# Editing a minibinder against a Flavobacterium DUF4440 protein

Our target is a DUF4440 domain-containing protein from Flavobacterium.

Here is its sequence: MKYCLASLLLFLTIQTNAQVDKELYLTAQKMDSLLFAEGFNKCNYKILDQILADDLEFYHDKGGIKNKKEFIDATRNNICNSPNGKITREVVKGSTEVYPLEKNGKIYGFLQNGLHEFYIQEPGKKLYKTGRAKFSCLWLLATNGSWKLKRVFSYDHQASE

And here is our starting binder: MSNDLRDVDLDGLEVDWNDPDVRRLALEFRGQTAMIDDEEAYAEEKEKYKARLRNLVEEKAEQ

Structure prediction before any mutation:
């Protein structure tokens, strides 16, 4: 009886932590897809504006630091209005890692790490991979329950030869 | 016109912009510099790609 109760409590604790990790991983995949698949790749600036924190800082290892306005402007001008080709971004399958951030036992954010690749597709041509980089995203949980992207790092950019 | 790497001058060396390897290098340059707005950082990357382009063209001319 006594050991059965202790085993049950331990089992519930393990399941609770595994469920939280699974839910947060799924959240990271959903948020990445909304931001990049819908926002960045489909040039949906309303979605970018909704998901990017107002105080976003984007760090590029060769391009320096951009705030929210500068990031959206660069996306519009250099990605979405790029002549002779559509630029897109994809996460490398299996590369995503998610680490919760907690204060007083409550999740306030998470760190998403991974590898991402960039592509260009010219009209009527095949998709070309133009590079690969490491990335980190700091996601914060807003008081209204929505996730906001606060910091982005894109670094160790490698190009094909 | 739509690709900034095409603006480079290789001191009279002729470039076949329809060559698959040349086209890939030009697309790579566009992708790698898309988020580089600083003029000096952009020019630094462009000089690296200009050097790679010259080497590629010279290599093909030796074939």
């Amino acid at each position: 009886m006594k050991y059965c109760l202790a085993s049950l409590l331990l089992f519930l604790t393990i399941q609770t932590n595994a469920q939280v990790d699974k839910e947060l991983y799924l959240t990271a995949q959903k948020m990445d897809s909304l931001l990049f698949a819908e926002g960045f790749n489909k040039c949906n600036y309303k979605i970018l504006d909704q998901i990017l924190a107002d105080d976003l800082e984007f760090y590029h290892d060769k391009g320096g630091i951009k705030n929210k306005k500068e990031f959206i402007d660069a996306t519009r001008n250099n990605i979405c209005n790029s002549p002779n080709g559509k630029i897109t971004r994809e996460v490398v399958k299996g590369s995503t890692e998610v680490y919760p951030l907690e204060k007083n036992g409550k999740i306030y954010g998470f760190l998403q790490n991974g590898l991402h690749e960039f592509y260009i597709q010219e009209p009527g041509k095949k998709l070309y991979k133009t590079g690969r980089a490491k990335f980190s995203c700091l996601w914060l949980l807003a008081t209204n329950g929505s996730w906001k992207l606060k910091r982005v790092f894109s670094y160790d950019h490698q190009a094909s030869e | 016109m739509s690709n900034d790497l095409r603006d480079v001058d290789l001191d009279g060396l002729e470039v076949d912009w329809n060559d698959p390897d040349v086209r890939r290098l030009a697309l790579e340059f566009r992708g790698q510099t898309a988020m580089i707005d600083d003029e000096e950082a952009y020019a630094e990357e462009k000089e690296k790609y200009k050097a790679r382009l010259r080497n590629l063209v010279e290599e093909k001319a030796e074939q």

Every structure and every verdict on binding comes from a prediction, and none from a measurement.

## E45D

We begin with E45D, and the predicted verdict is an impaired binder. E45, on the binder's second helix, forms a salt bridge with target K62. Aspartate keeps the charge but is one carbon shorter, apparently too short to hold that bridge. The starting design remains the incumbent, our best so far.

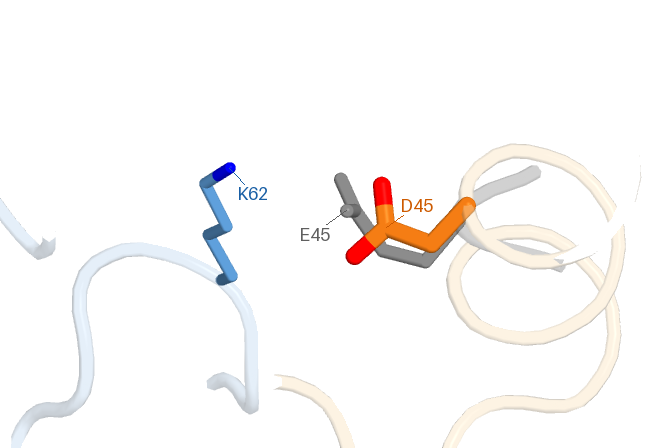
E45D beside target K62, with the old side chain gray, the new one orange and the target's residues blue. Only one of the repeated predictions is pictured each time, with dashes for its possible hydrogen bonds; the text follows the consensus of the predictions, so the two can differ.

## E28I

The binder bearing E28I is predicted to engage the target more tightly than the incumbent does. On our first helix, the glutamate lay against target A159, and the isoleucine rests on neighboring S160. Binder R24 also gains a hydrogen bond to the backbone of target E161. Perhaps the target's tail, which ends in an acidic residue, prefers a nonpolar neighbor to another negative charge. We carry E28I forward.

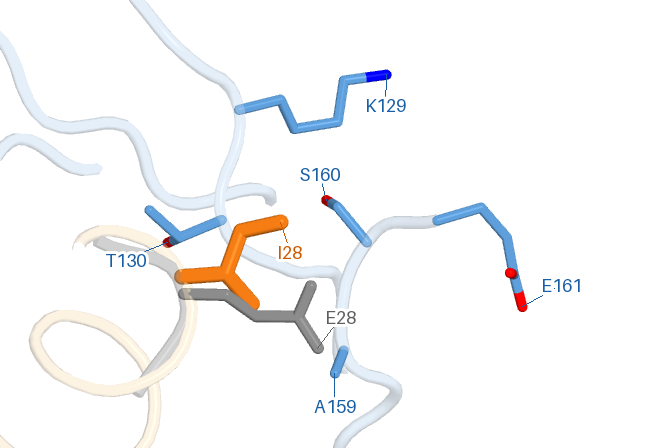
E28I with target K129, T130, A159, S160 and E161.

## L27M+I28A+R30L+Q32E

In the L27M+I28A+R30L+Q32E variant, the modelled interaction is greatly weakened. M27 keeps the leucine's partners, target I120, E122 and Y128, and E32 trades a hydrogen bond to target T130 for a salt bridge with K62. But A28 only grazes the target, and L30 cannot hydrogen-bond to target N84. Those losses may outweigh the new bridge, though we cannot separate the edits.

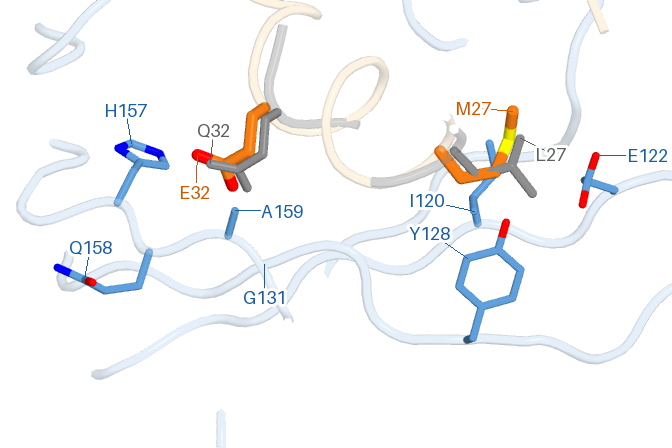
L27M and Q32E with target I120, E122, Y128 and H157 to A159.

## N3R

Now N3R, which lowers the predicted affinity. The asparagine, in the binder's opening loop, has no steady partner, and the arginine merely brushes target N78 and N84. Meanwhile, binder S2 and R30 lose their hydrogen bonds to N84. Other bonds form, so the contacts give no clear explanation.

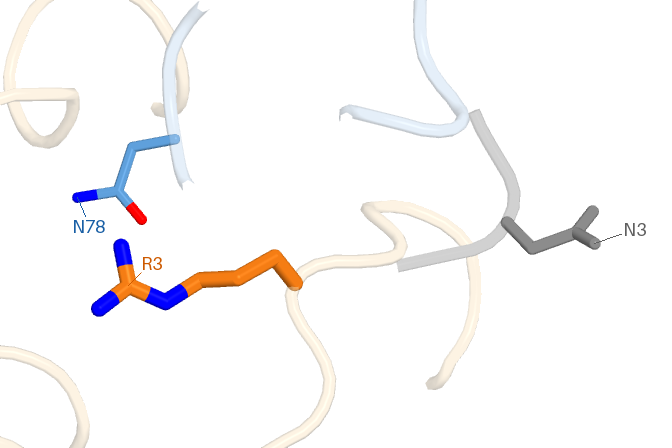
N3R near target N78, with the old binder laid onto the new pose.

## I28T+G31H+M35L+R52H

The binder with I28T+G31H+M35L+R52H falls far below the incumbent in predicted binding. T28 shifts to target A159, and H31 gains contact with target I87, F118 and T130. H52, on our second helix, loses the arginine's bond to the target's S160 backbone.

Notice M35, in the loop after our first helix. It touches target F58, K66, F71, A74 and I79, and the shorter, branched leucine lets go of F71, A74 and I79. That lost hydrophobic packing is a plausible cause, but only one of several.

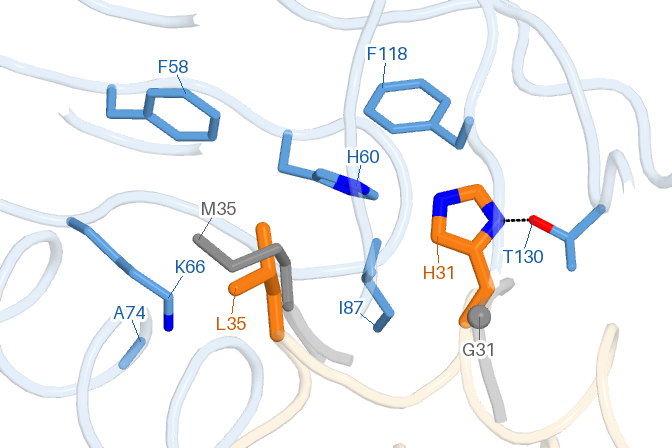
M35L and G31H with target F58, H60, K66, A74, I87, F118 and T130.

## L5H+R24Y+L27N+M35I

Adding L5H+R24Y+L27N+M35I should make binding much weaker. The complex cannot be modelled reliably, so we know only what is disturbed: L5 against target N84, R24 against Y128 and E161, L27 against the patch around I120, and M35 in its hydrophobic pocket. We cannot single out a cause.

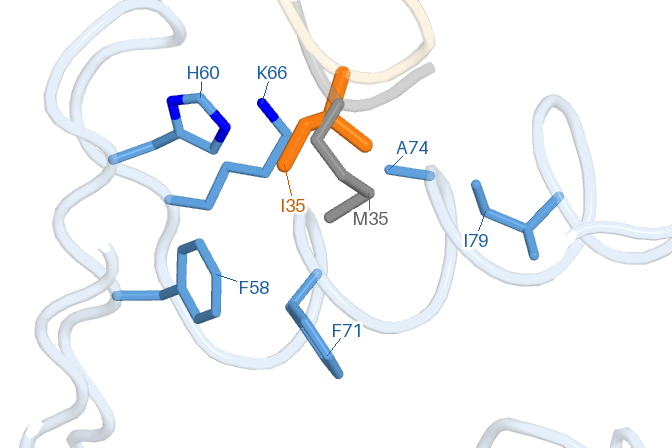
M35I with target F58, H60, K66, F71, A74 and I79.

## G31T

For G31T, the computed verdict is an impaired binder. Glycine, on our first helix, hardly reaches target T130, while threonine lies against both T130 and I87. Yet binder R30 leaves target I120, and our S2 and L5 leave N84. In this setting, the added bulk may come at its neighbors' expense.

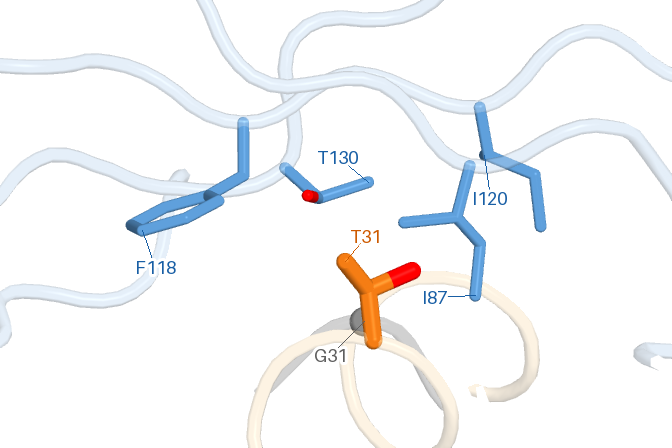
G31T with target I87, F118, I120 and T130.

## I28Q

The candidate bearing I28Q is expected to hold the target less tightly than the incumbent does. Glutamine replaces packing on target S160 with a hydrogen bond to its backbone, and binder R24 loses its bond to target E161. Glutamine is uncharged, so isoleucine's advantage probably involves its nonpolar surface as well as its lack of charge.

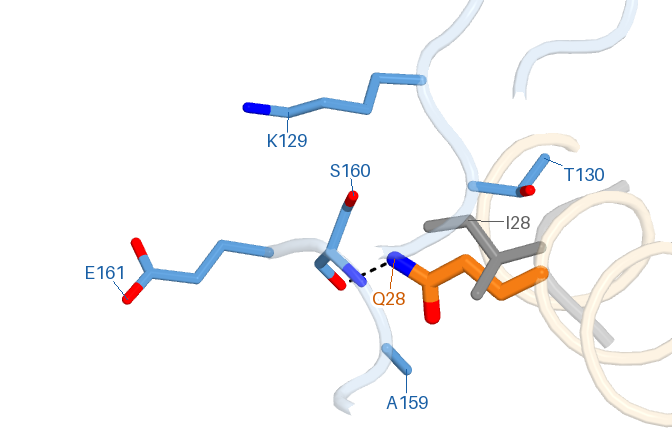
I28Q with target K129, T130, A159, S160 and E161.

## R30M

In the R30M variant, the predicted interaction is weakened. Methionine lies against target N84 and I120, as the arginine does, but cannot reproduce its hydrogen bond to N84. Binder L5 also leaves N84. A long side chain here may need a polar tip to suit this polar target loop.

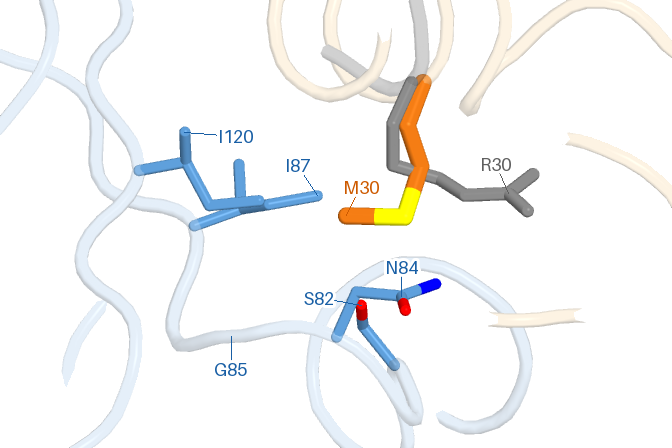
R30M with target S82, N84, G85, I87 and I120.

## L27I

Next comes L27I, which reduces the computed affinity. Isoleucine keeps target I120 and E122 but loses Y128, and binder R52 loses its bond to target S160. These side chains are isomers, so shape is the likely issue: branching nearer the backbone seems to cost contact with the tyrosine.

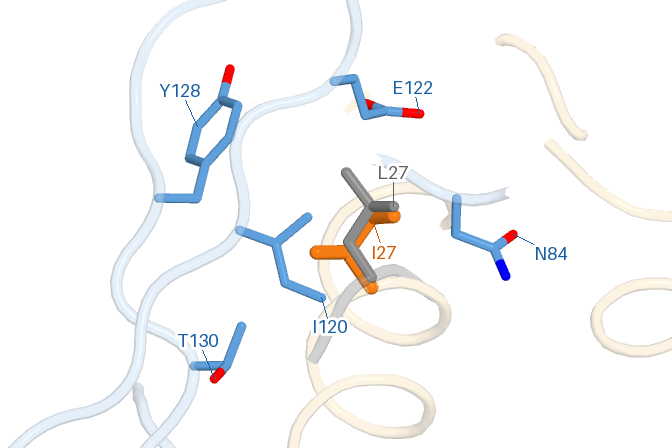
L27I with target N84, I120, E122, Y128 and T130.

## R24H

The binder with R24H roughly matches the incumbent in predicted binding. Arginine rests on target Y128 and bonds to the backbone of E161. Histidine switches the roles, hydrogen-bonding to Y128 while resting on both. Keeping both partners may be enough. With no gain, we retain R24.

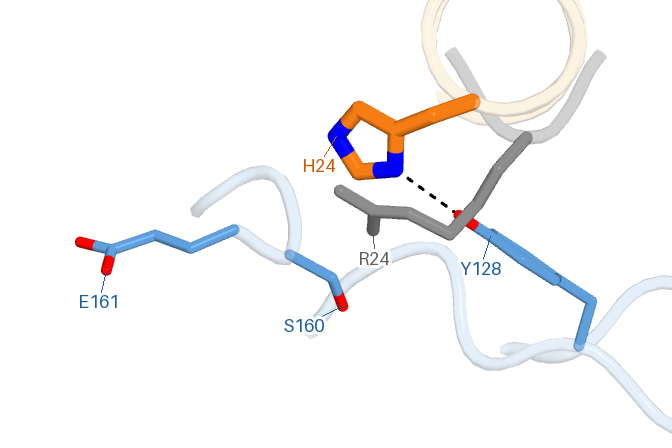
R24H with target Y128, S160 and E161.

## R30K

Adding R30K should leave binding about the same. Lysine still lies against target I120, and it hydrogen-bonds to S82 in place of N84. This fits our reading of the methionine, since lysine has a polar tip to offer the loop. The incumbent stays.

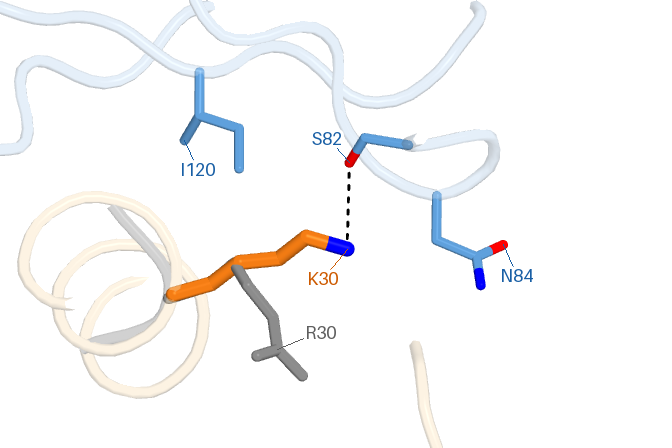
R30K with target S82, N84 and I120.

## R23G

With R23G, the prediction is an impaired binder. R23, on our first helix, forms a salt bridge with target E122, although it also sits near the like charge of target K125. Glycine removes both interactions and tends to destabilize helices. Any relief from repulsion seems too small to cover the cost.

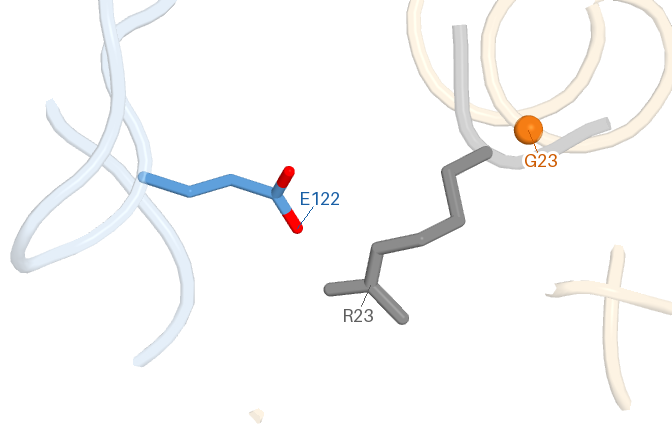
R23G beside target E122.

## N3R+D4N+R30V+G31T

The binder bearing N3R+D4N+R30V+G31T is predicted to grip the target more tightly than the incumbent does. R3 now rests on target P83 and bonds through its backbone to N84, as does binder L5. N4 only skims that loop. V30 keeps contact with N84 but gives up the hydrogen bond and target I120. T31 covers target I87, I120 and T130, and hydrogen-bonds to T130.

Remember that N3R and G31T each lost ground alone. Perhaps the smaller valine makes room for both the threonine and our opening loop, but no candidate isolates that effect. We carry the whole set forward.

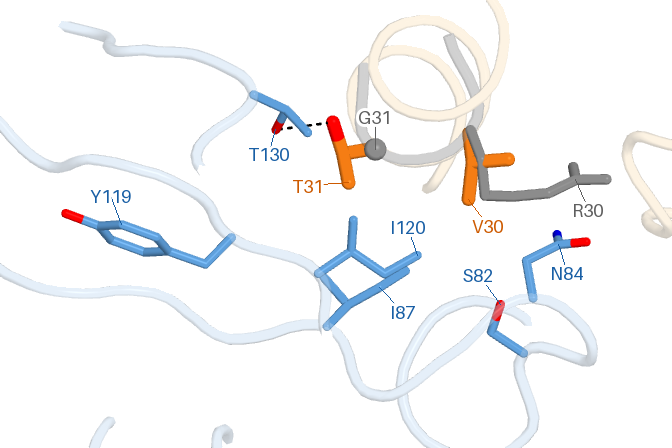
R30V and G31T with target S82, N84, I87, Y119, I120 and T130.

## I28Y

In the I28Y variant, the modelled interaction is about as strong as before. Isoleucine now sits on target T130 and A159. Tyrosine spreads across G131, Q158 and A159 and bonds to the backbone of H157. The site seems to accept another bulky, largely nonpolar side chain without rewarding the extra reach, so we keep I28.

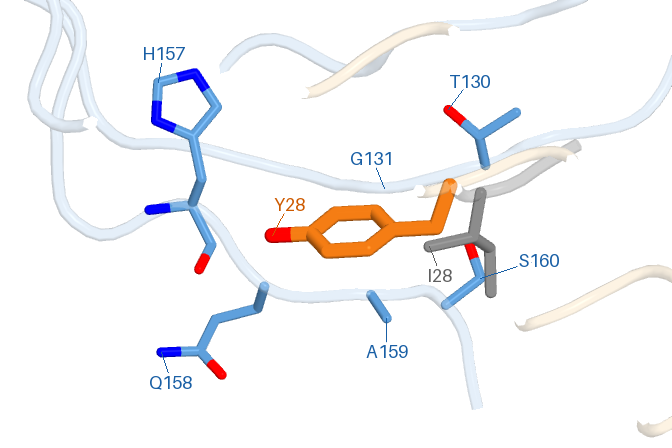
I28Y with target T130, G131 and H157 to S160.

## R3E+R23V+A34P+M35Q

Consider R3E+R23V+A34P+M35Q, which sharply lowers the predicted affinity. No dependable pose emerges, so we can only reason from chemistry. E3 reverses a charge beside target P83, and V23 cannot bridge to target E122. Proline could distort our helix where A34 bonds to target N78, and Q35 brings a polar amide to a hydrophobic pocket. Any of these could contribute.

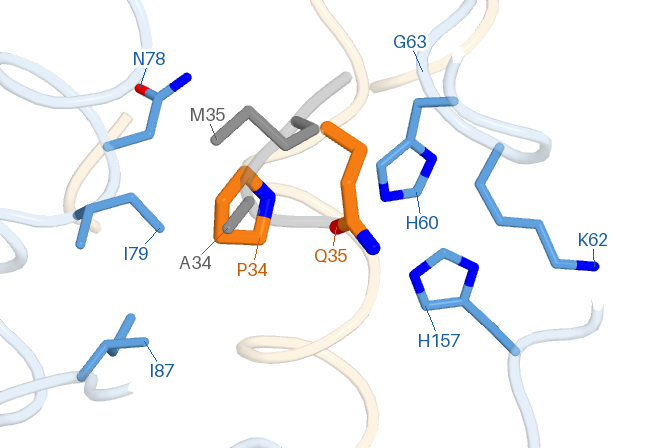
M35Q and A34P near target H60, K62, N78 and I79, with the variant laid onto the earlier design's pose.

## R24T

The binder with R24T is predicted to underperform the incumbent by a wide margin. Here the arginine bonds to the backbone of target S160 and forms a salt bridge with E161. Threonine contacts only target Y128. Histidine, which was tolerated in the earlier design, still touched E161, so reaching the target's tail probably matters more than charge alone.

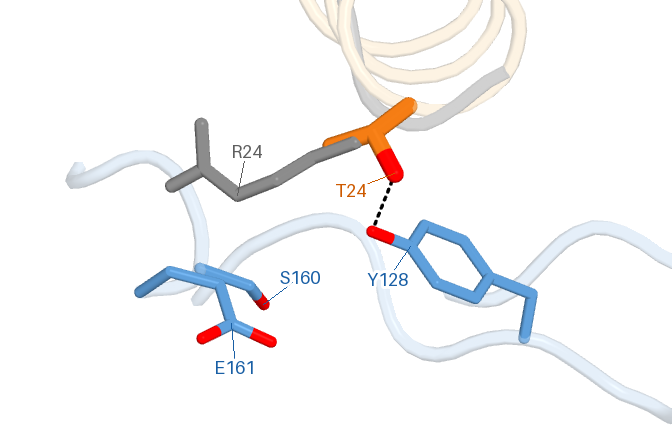
R24T with target Y128, S160 and E161.

## D37T

Adding D37T should make binding tighter. The aspartate, in the loop between our helices, has a salt bridge with target K66 and a hydrogen bond to N78. Threonine gives up both and nestles against K66 and A74, while binder M35 regains A74 and leaves F40. Exposed salt bridges compete with water, so close packing may be worth more here. This candidate becomes the incumbent.

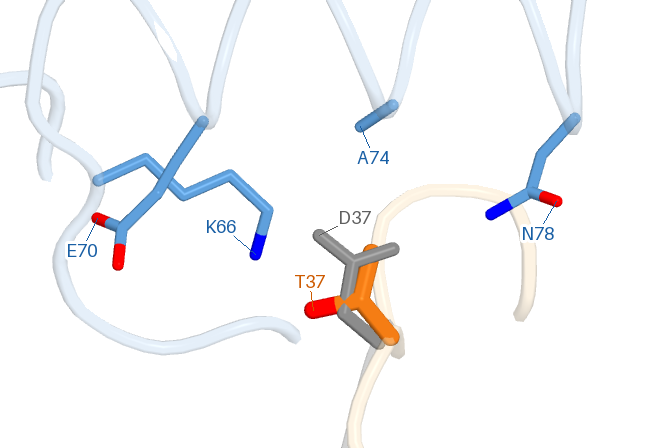
D37T with target K66, E70, A74 and N78.

## R6A+R23K+V30A+Q32T

For R6A+R23K+V30A+Q32T, the computed verdict is a severely impaired binder. Positions 6 and 32 make little contact before or after. K23 keeps the bridge to target E122 but loses Y128, and A30 still touches target N84. Our R3 and L5, however, lose their backbone bonds to N84. A looser opening loop may explain the drop, though we cannot assign it to one edit.

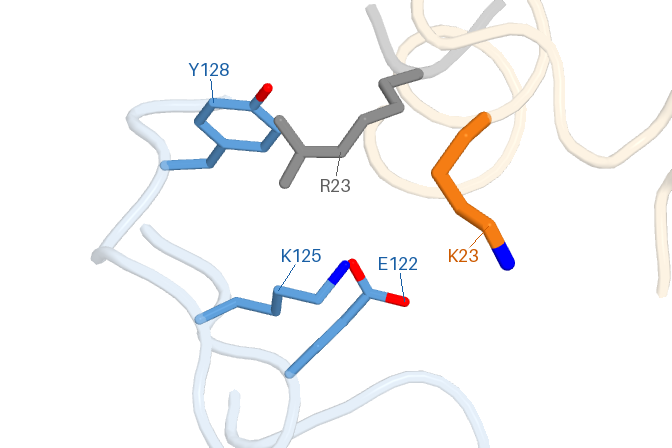
R23K with target E122, K125 and Y128.

## What this target wants

Our best design carries N3R+D4N+E28I+R30V+G31T+D37T. It is predicted to bind far better than the start, with a confidently modelled interface.

Here is its sequence: MSRNLRDVDLDGLEVDWNDPDVRRLALIFVTQTAMITDEEAYAEEKEKYKARLRNLVEEKAEQ

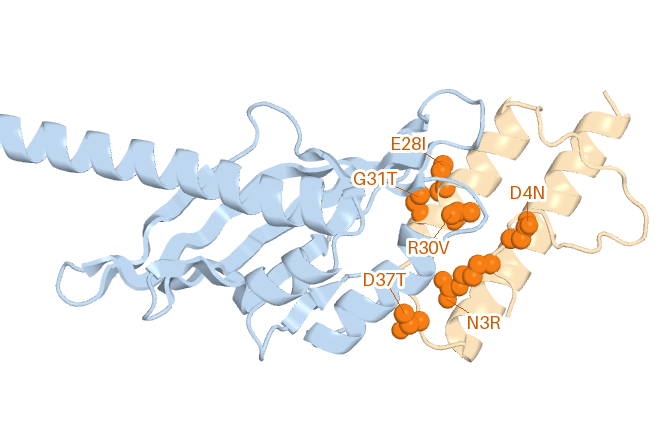
The final complex, with the target pale blue, the binder pale orange and the side chains that differ from the start as orange spheres.

Along the binder's first helix, the predictions favor arginine at 23 for target E122 and Y128, and a side chain at 24 that reaches the target's tail. They favor leucine at 27 against target I120, E122 and Y128, and a bulky, largely nonpolar residue at 28 near target A159.

In the loop that follows, they favor a small, uncharged threonine at 37 against target K66 and A74. Beside it, M35 fills the pocket around target F58, F71 and I79. Every candidate replacing it fares much worse, although each carries other edits too. On the second helix, glutamate at 45 suits target K62 better than aspartate does.

Binder R3, V30 and T31 are favored as a group, introduced along with N4. Our opening loop then holds target N84 through backbone bonds, and T31 meets target I87 and T130. Without that group, position 30 prefers arginine or lysine to methionine.

Finally, the predictions argue against shortening 23, 24 or 45 beyond the reach of their partners, against isoleucine at 27, and against glutamate or glutamine at 28. They also caution us against judging an edit by its own new contacts, because its neighbors can lose theirs at the same time.